# Designing a minibinder for an ApeI dehydratase-like protein

The target is an ApeI dehydratase-like domain-containing protein from Cellvibrio.

Target sequence: MNSSERLAQLRNQFSSTHWPRIDALHCREQQCVIDLFIGSDMHWLEGHFPQQPVVAGVVQTHWAGELAKYLFATGDECIRIDNLKFQQVILPGQSLQLTLDYSTGTTTAVKFRYSRDDTLFSEGKLVFNPPAASSDL

Starting binder: SEKLIKKIKEEEEKIARRVGIDSEEFKAFVEWAIKEALYIFERFGGMSEEKFIELVKYFLEQAVEEYREIRRRRRR

All structures and shifts in binding described here are computational predictions, not experimental observations.

## Mutant 1

Changing Trp32 to Tyr, Glu36 to Gln and Phe44 to Asn in the binder's helix 2 lowers predicted affinity, so the start remains the running best. Trp32 originally rests on target Trp44, Ala56 and Val59, Glu36 on target Trp44, and Phe44 on target Cys78 and Ile81. Lost nonpolar surface may be the cost, but the mutant cannot be placed reliably.

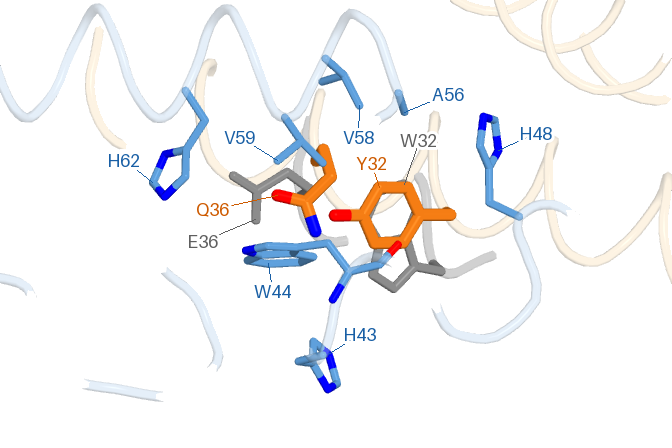
Trp32 to Tyr and Glu36 to Gln, overlaid on the earlier pose near target Trp44, Ala56 and Val59, with old side chains gray, new ones orange and target residues blue. Throughout, dashed lines are the polar contacts of just the one model drawn; the discussion ignores those that don't recur across predictions.

## Mutant 2

With Trp32 to Arg, Ile40 to Arg and Phe59 to Tyr, the design is predicted to bind worse. In the running best, Ile40 meets target His62, while Phe59 on helix 3 nestles among target Gly57, Val58, Thr61, Leu84 and Phe86. Charges and a hydroxyl probably suit this largely nonpolar surface poorly, though the new arrangement is uncertain.

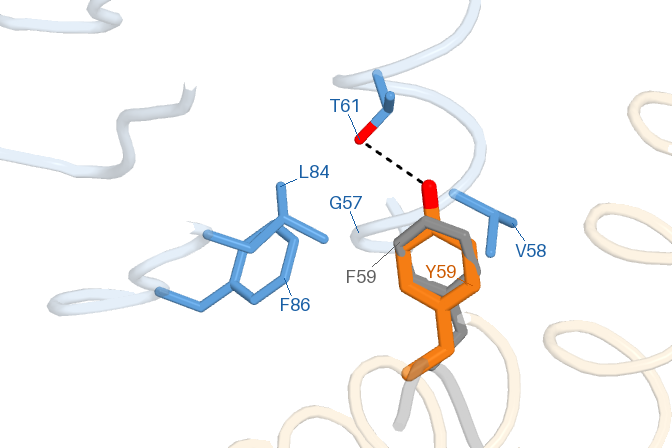
Phe59 to Tyr among target Val58, Thr61, Leu84 and Phe86.

## Mutant 3

Glu36 to Tyr in helix 2 and Lys51 to His in helix 3 raise predicted affinity sharply, giving a new running best. Where Glu36 leaned on target Trp44, Tyr36 covers target Val58, Val59 and His62 and hydrogen-bonds to that histidine. Lys51 had no lasting partner, whereas His51 lies against target Arg80 and hydrogen-bonds to the backbone of target Ile81. Both rings combine packing with a polar bond, and either could drive the gain.

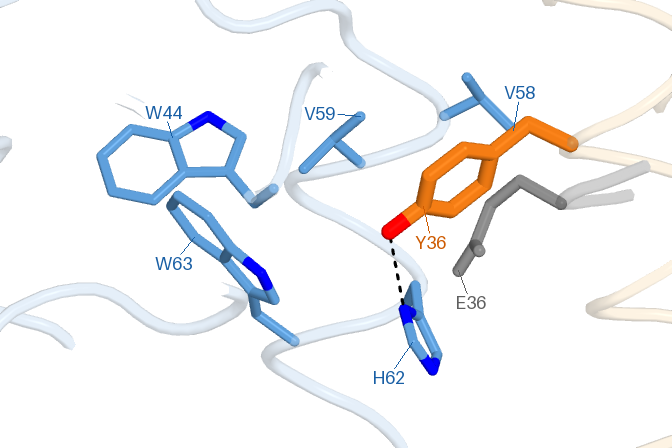
Glu36 to Tyr beside target Trp44, Val58, Val59 and His62.

## Mutant 4

After His51 to Gln and Arg73 to Asp in helix 3, predicted binding is greatly reduced. Gln51 loses the bond to target Ile81 and only grazes target Ile79 and Arg80. Arg73 reached target Leu91, but aspartate does not, perhaps because it is too short.

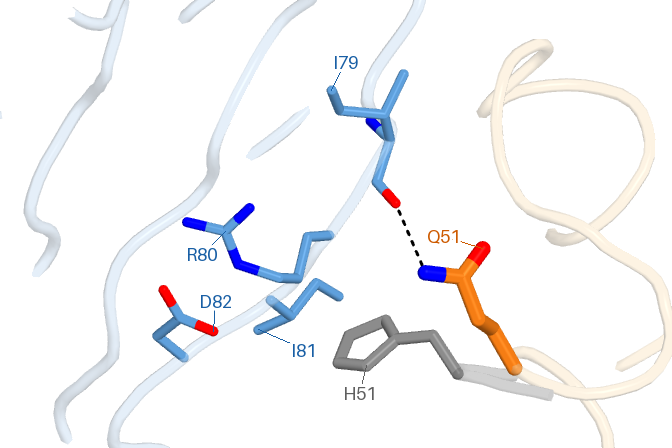
His51 to Gln near target Ile79, Arg80 and Ile81.

## Mutant 5

Gly45 to Tyr in the loop between helices 2 and 3, with Phe59 to Val, makes predicted affinity much lower. Gly45 only brushed target Glu77, whereas Phe59 filled the site between target Val58 and Phe86. Valine may leave a gap, or the loop may need glycine's flexibility; no dependable pose separates these explanations.

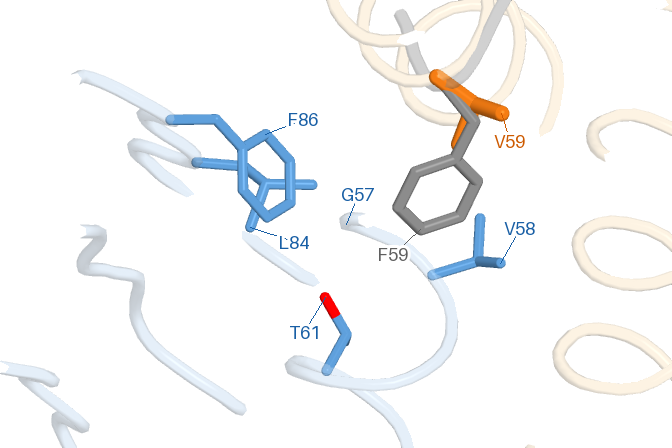
Phe59 to Val among target Val58, Thr61, Leu84 and Phe86.

## Mutant 6

Glu25 to Ser in helix 2 and Gln62 to Glu in helix 3 reduce predicted binding. Ser25 gives up a faint contact with target Phe49, while Glu62 stays against target Phe86. A negative charge beside that ring may be unfavorable, but the contacts explain little.

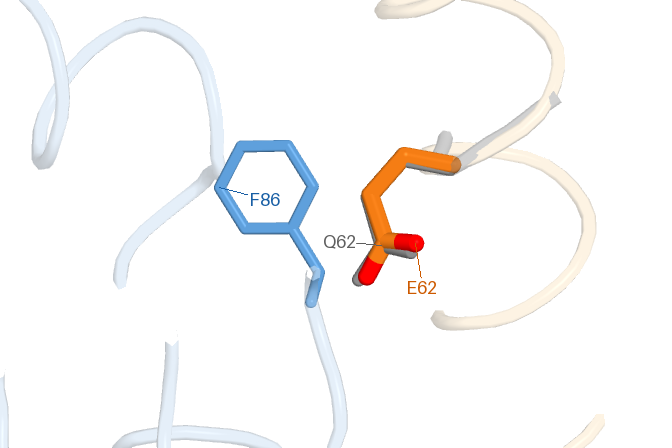
Gln62 to Glu next to target Phe86.

## Mutant 7

Combining Phe29 to Tyr in helix 2 with Ile70 to Met and Arg73 to Leu in helix 3 improves predicted binding, and all are carried forward. Tyr29 keeps target Gln52 as a partner and adds target Phe49. Met70 retains target Gln52, Pro53 and Val54, and Leu73 retains target Leu91. The added aromatic contact and the leucine pairing are plausible contributors, though neither is isolated.

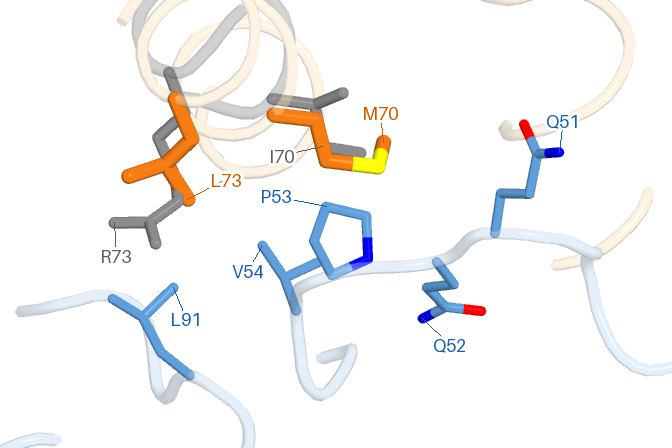
Ile70 to Met and Arg73 to Leu near target Gln52, Pro53, Val54 and Leu91.

## Mutant 8

With Tyr29 to Leu and Tyr39 to Val in helix 2, predicted affinity falls steeply. Leu29 holds target Phe49 but loses target Gln52. Tyr39 lay against target Leu45 and His62, while valine scarcely reaches the histidine. Binder Tyr36 also loses its bond to target His62, suggesting that smaller side chains can unsettle their neighbors.

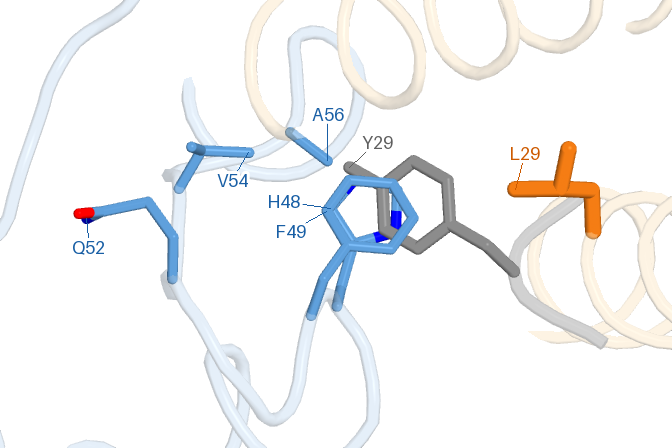
Tyr29 to Leu near target His48, Phe49 and Gln52.

## Mutant 9

The mutant carrying Ala28 to Met, Phe44 to Thr and Met47 to Trp is predicted to bind far worse. Previously, Ala28 skimmed target Phe49, Phe44 met target Gly65 and Cys78, and the loop's Met47 lay along target strand residues Ile79, Arg80 and Ile81. Threonine may be too small or tryptophan too bulky, but no trustworthy placement emerges.

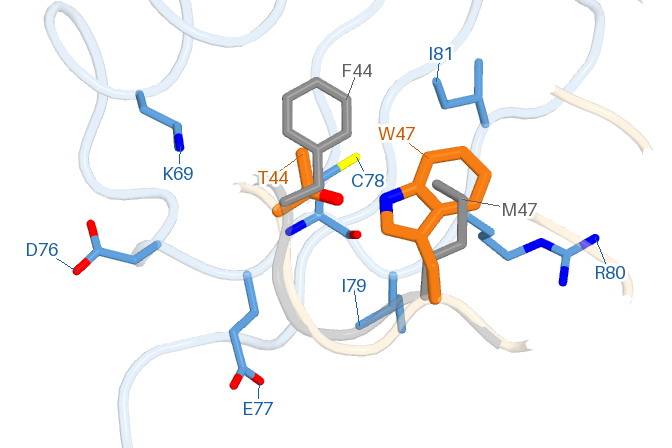
Phe44 to Thr and Met47 to Trp, overlaid on the earlier pose near target Cys78, Ile79, Arg80 and Ile81.

## Mutant 10

Gly46 to Ile in the loop and Leu55 to Arg in helix 3 greatly reduce predicted binding. Ile46 remains as peripheral as glycine was. Arg55 keeps leucine's contact with target Ile81 and adds a hydrogen bond to its backbone, but binder Met47 and Met70 lose contacts. A new bond may not repay a charge on nonpolar surface or a stiffer loop.

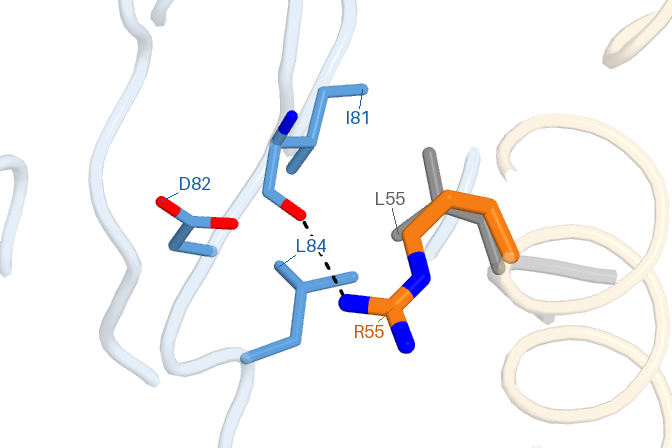
Leu55 to Arg beside target Ile81, Asp82 and Leu84.

## Mutant 11

Following Tyr29 to Phe and, in helix 3, Glu66 to Gln, predicted affinity is far lower. Phe29 keeps target Phe49 but trades target Gln52 for His48 and Ala56. Binder Glu66 hydrogen-bonded to the backbone of target Gly57; Gln66 bonds to that of target Val55 and leaves target Ala56 and Val89. A carboxylate may suit this backbone better, although the missing tyrosine hydroxyl could also matter.

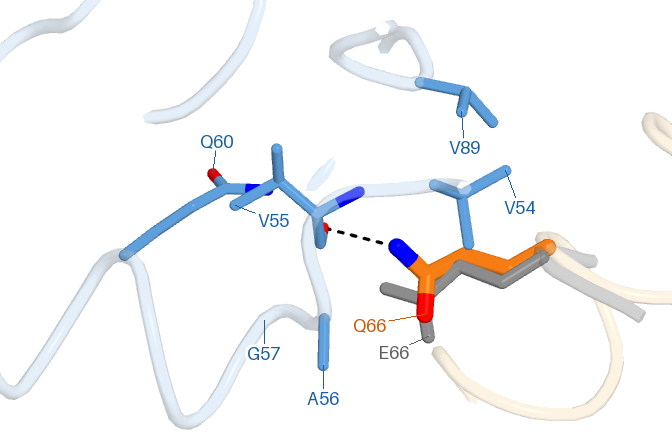
Binder Glu66 to Gln near target Val55, Ala56, Gly57 and Val89.

## Mutant 12

With the binder changes Tyr29 to Thr and Glu66 to Asp, predicted affinity falls. Both new residues hydrogen-bond to target His48, and Thr29 also to the backbone of target Gly47. However, Thr29 loses target Gln52 and Asp66 loses the bond to target Gly57. Aspartate preserves the charge, so glutamate's reach may matter too.

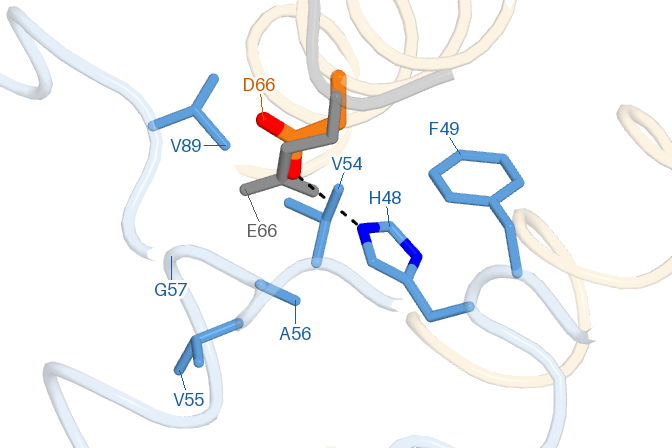
Binder Glu66 to Asp near target His48, Phe49, Val54 and Gly57.

## Mutant 13

Tyr29 to Ile, paired with Glu69 to Trp in helix 3, gives a design predicted to bind much worse. Trp69 extends glutamate's contact with target Val89 to target Val54 and Leu91. Yet binder Met70 loses target Pro53 and Val54, possibly through crowding, and Ile29 leaves target Gln52 and hardly meets target Phe49.

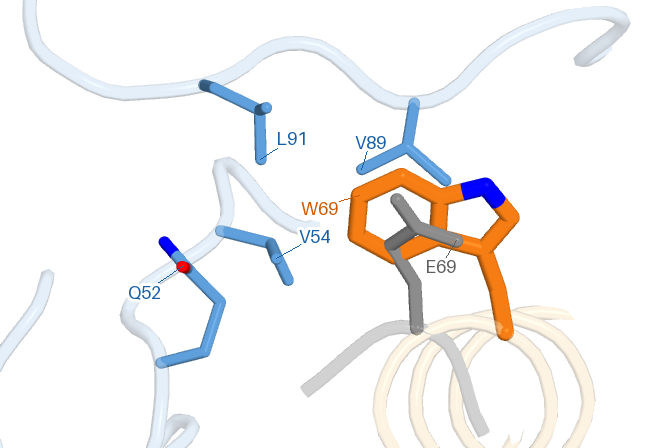
Glu69 to Trp beside target Val54, Val89 and Leu91.

## Mutant 14

Changing Tyr36 to Phe and Leu55 to Phe lowers predicted affinity. Phe36 keeps tyrosine's neighbors and adds target Trp44, but lacks the hydroxyl to bond with target His62. Phe55 spreads from target Ile81 to Thr61 and Leu84, while binder His51 shifts its bond from target Ile81 to Ile79. Extra packing apparently fails to offset the disturbed hydrogen bonds.

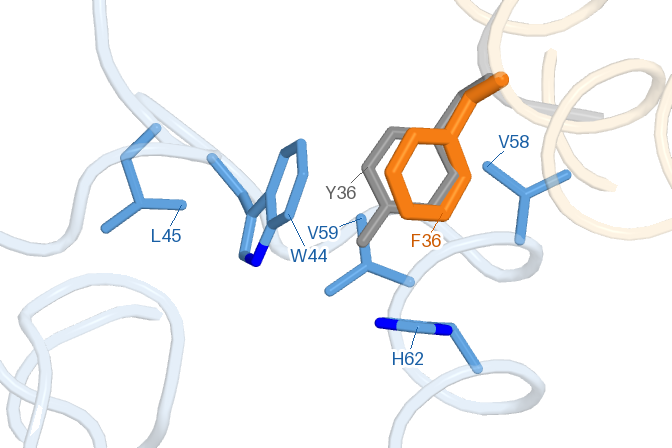
Tyr36 to Phe beside target Trp44, Val58, Val59 and His62.

## Mutant 15

With Ala28 to Glu in helix 2 and Tyr58 to Ile in helix 3, predicted affinity rises, and this becomes the running best. Ala28 only grazed target Phe49, while the longer, polar Glu28 hydrogen-bonds to target His48. Ile58 settles against the nonpolar target Leu84 and Phe86, which Tyr58 only skimmed in the previous running best. Either change may contribute.

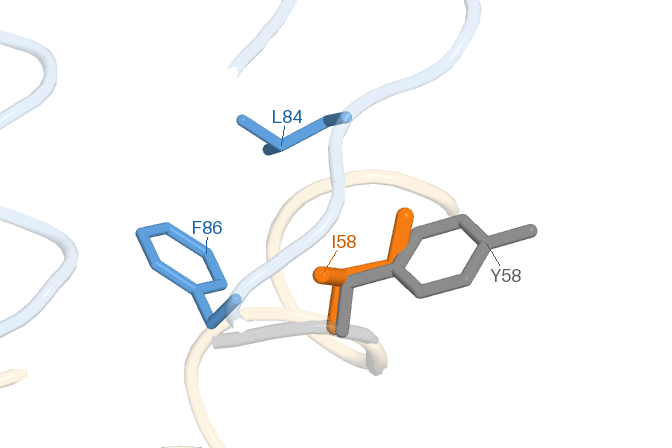
Tyr58 to Ile beside target Leu84 and Phe86.

## Mutant 16

Glu28 to Asp and His51 to Gln leave predicted binding essentially unchanged, and neither is kept. Asp28 loses target His48, while Gln51 stays against target Arg80 without bonding to target Ile81. Neither bond therefore seems essential here. This hints that Arg73 to Asp drove the loss in mutant 4, although the backgrounds differ.

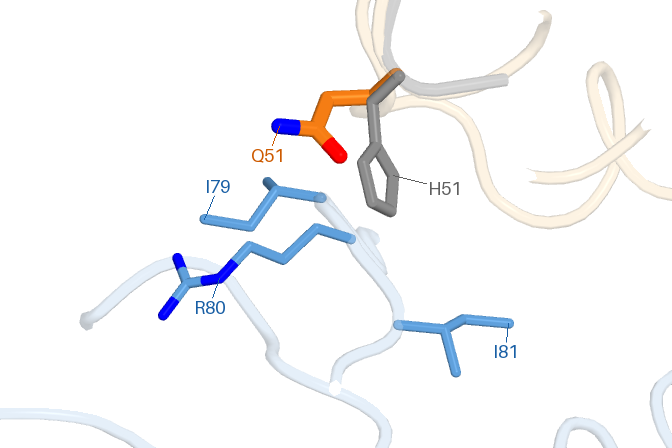
His51 to Gln alongside target Ile79, Arg80 and Ile81.

## Mutant 17

After Phe44 to Tyr, Met47 to Asp and Phe59 to Ile, predicted binding is reduced. Tyr44 hydrogen-bonds to target Glu66 but loses the backbone bond to target Cys78. Asp47 gains a salt bridge with target Arg80 and a backbone bond with target Ile79, but leaves target Ile81. Ile59 retains only target Val58 and Phe86. The polar gains seem not to repay the lost packing.

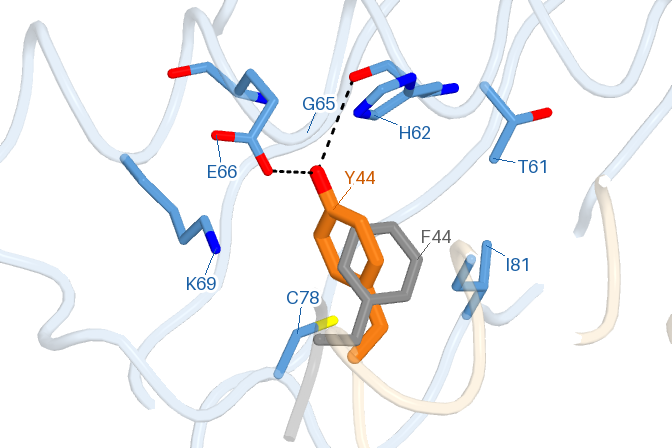
Phe44 to Tyr near target Glu66, Lys69, Cys78 and Ile81.

## What this target wants from a binder

The overall best is mutant 15, which includes the changes from mutants 3 and 7 and is predicted to bind far better than the start.

Final binder: SEKLIKKIKEEEEKIARRVGIDSEEFKEYVEWAIKYALYIFERFGGMSEEHFIELVKIFLEQAVEEYREMRRLRRR

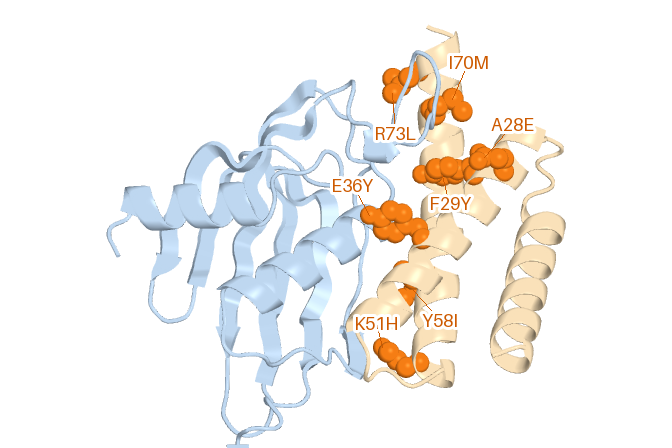
The final complex, with the target pale blue, the binder pale orange and side chains that differ from the start as orange spheres.

The predictions favor a nonpolar center: binder Phe59 between target Val58 and Phe86, Ile58 on target Leu84 and Phe86, Trp32 on target Ala56 and Val59, and Phe44, Met47 and Leu55 around target Ile81. Toward the edge, they favor Tyr29 beside target Phe49, Met70 beside target Gln52 and Leu73 against target Leu91.

The favored polar anchors are binder Tyr36, bonded to target His62, and binder Glu66, reaching the backbone of target Gly57. The bonds from Glu28 and His51 appear more dispensable.

Because changes came in groups, each preference is an inference. Overall, the predictions argue against shrinking the binder's aromatic residues at 29, 39, 44 and 59, putting charge at 32, 40 or 55, adding bulk at loop positions 45 to 47, and sacrificing packing for extra hydrogen bonds.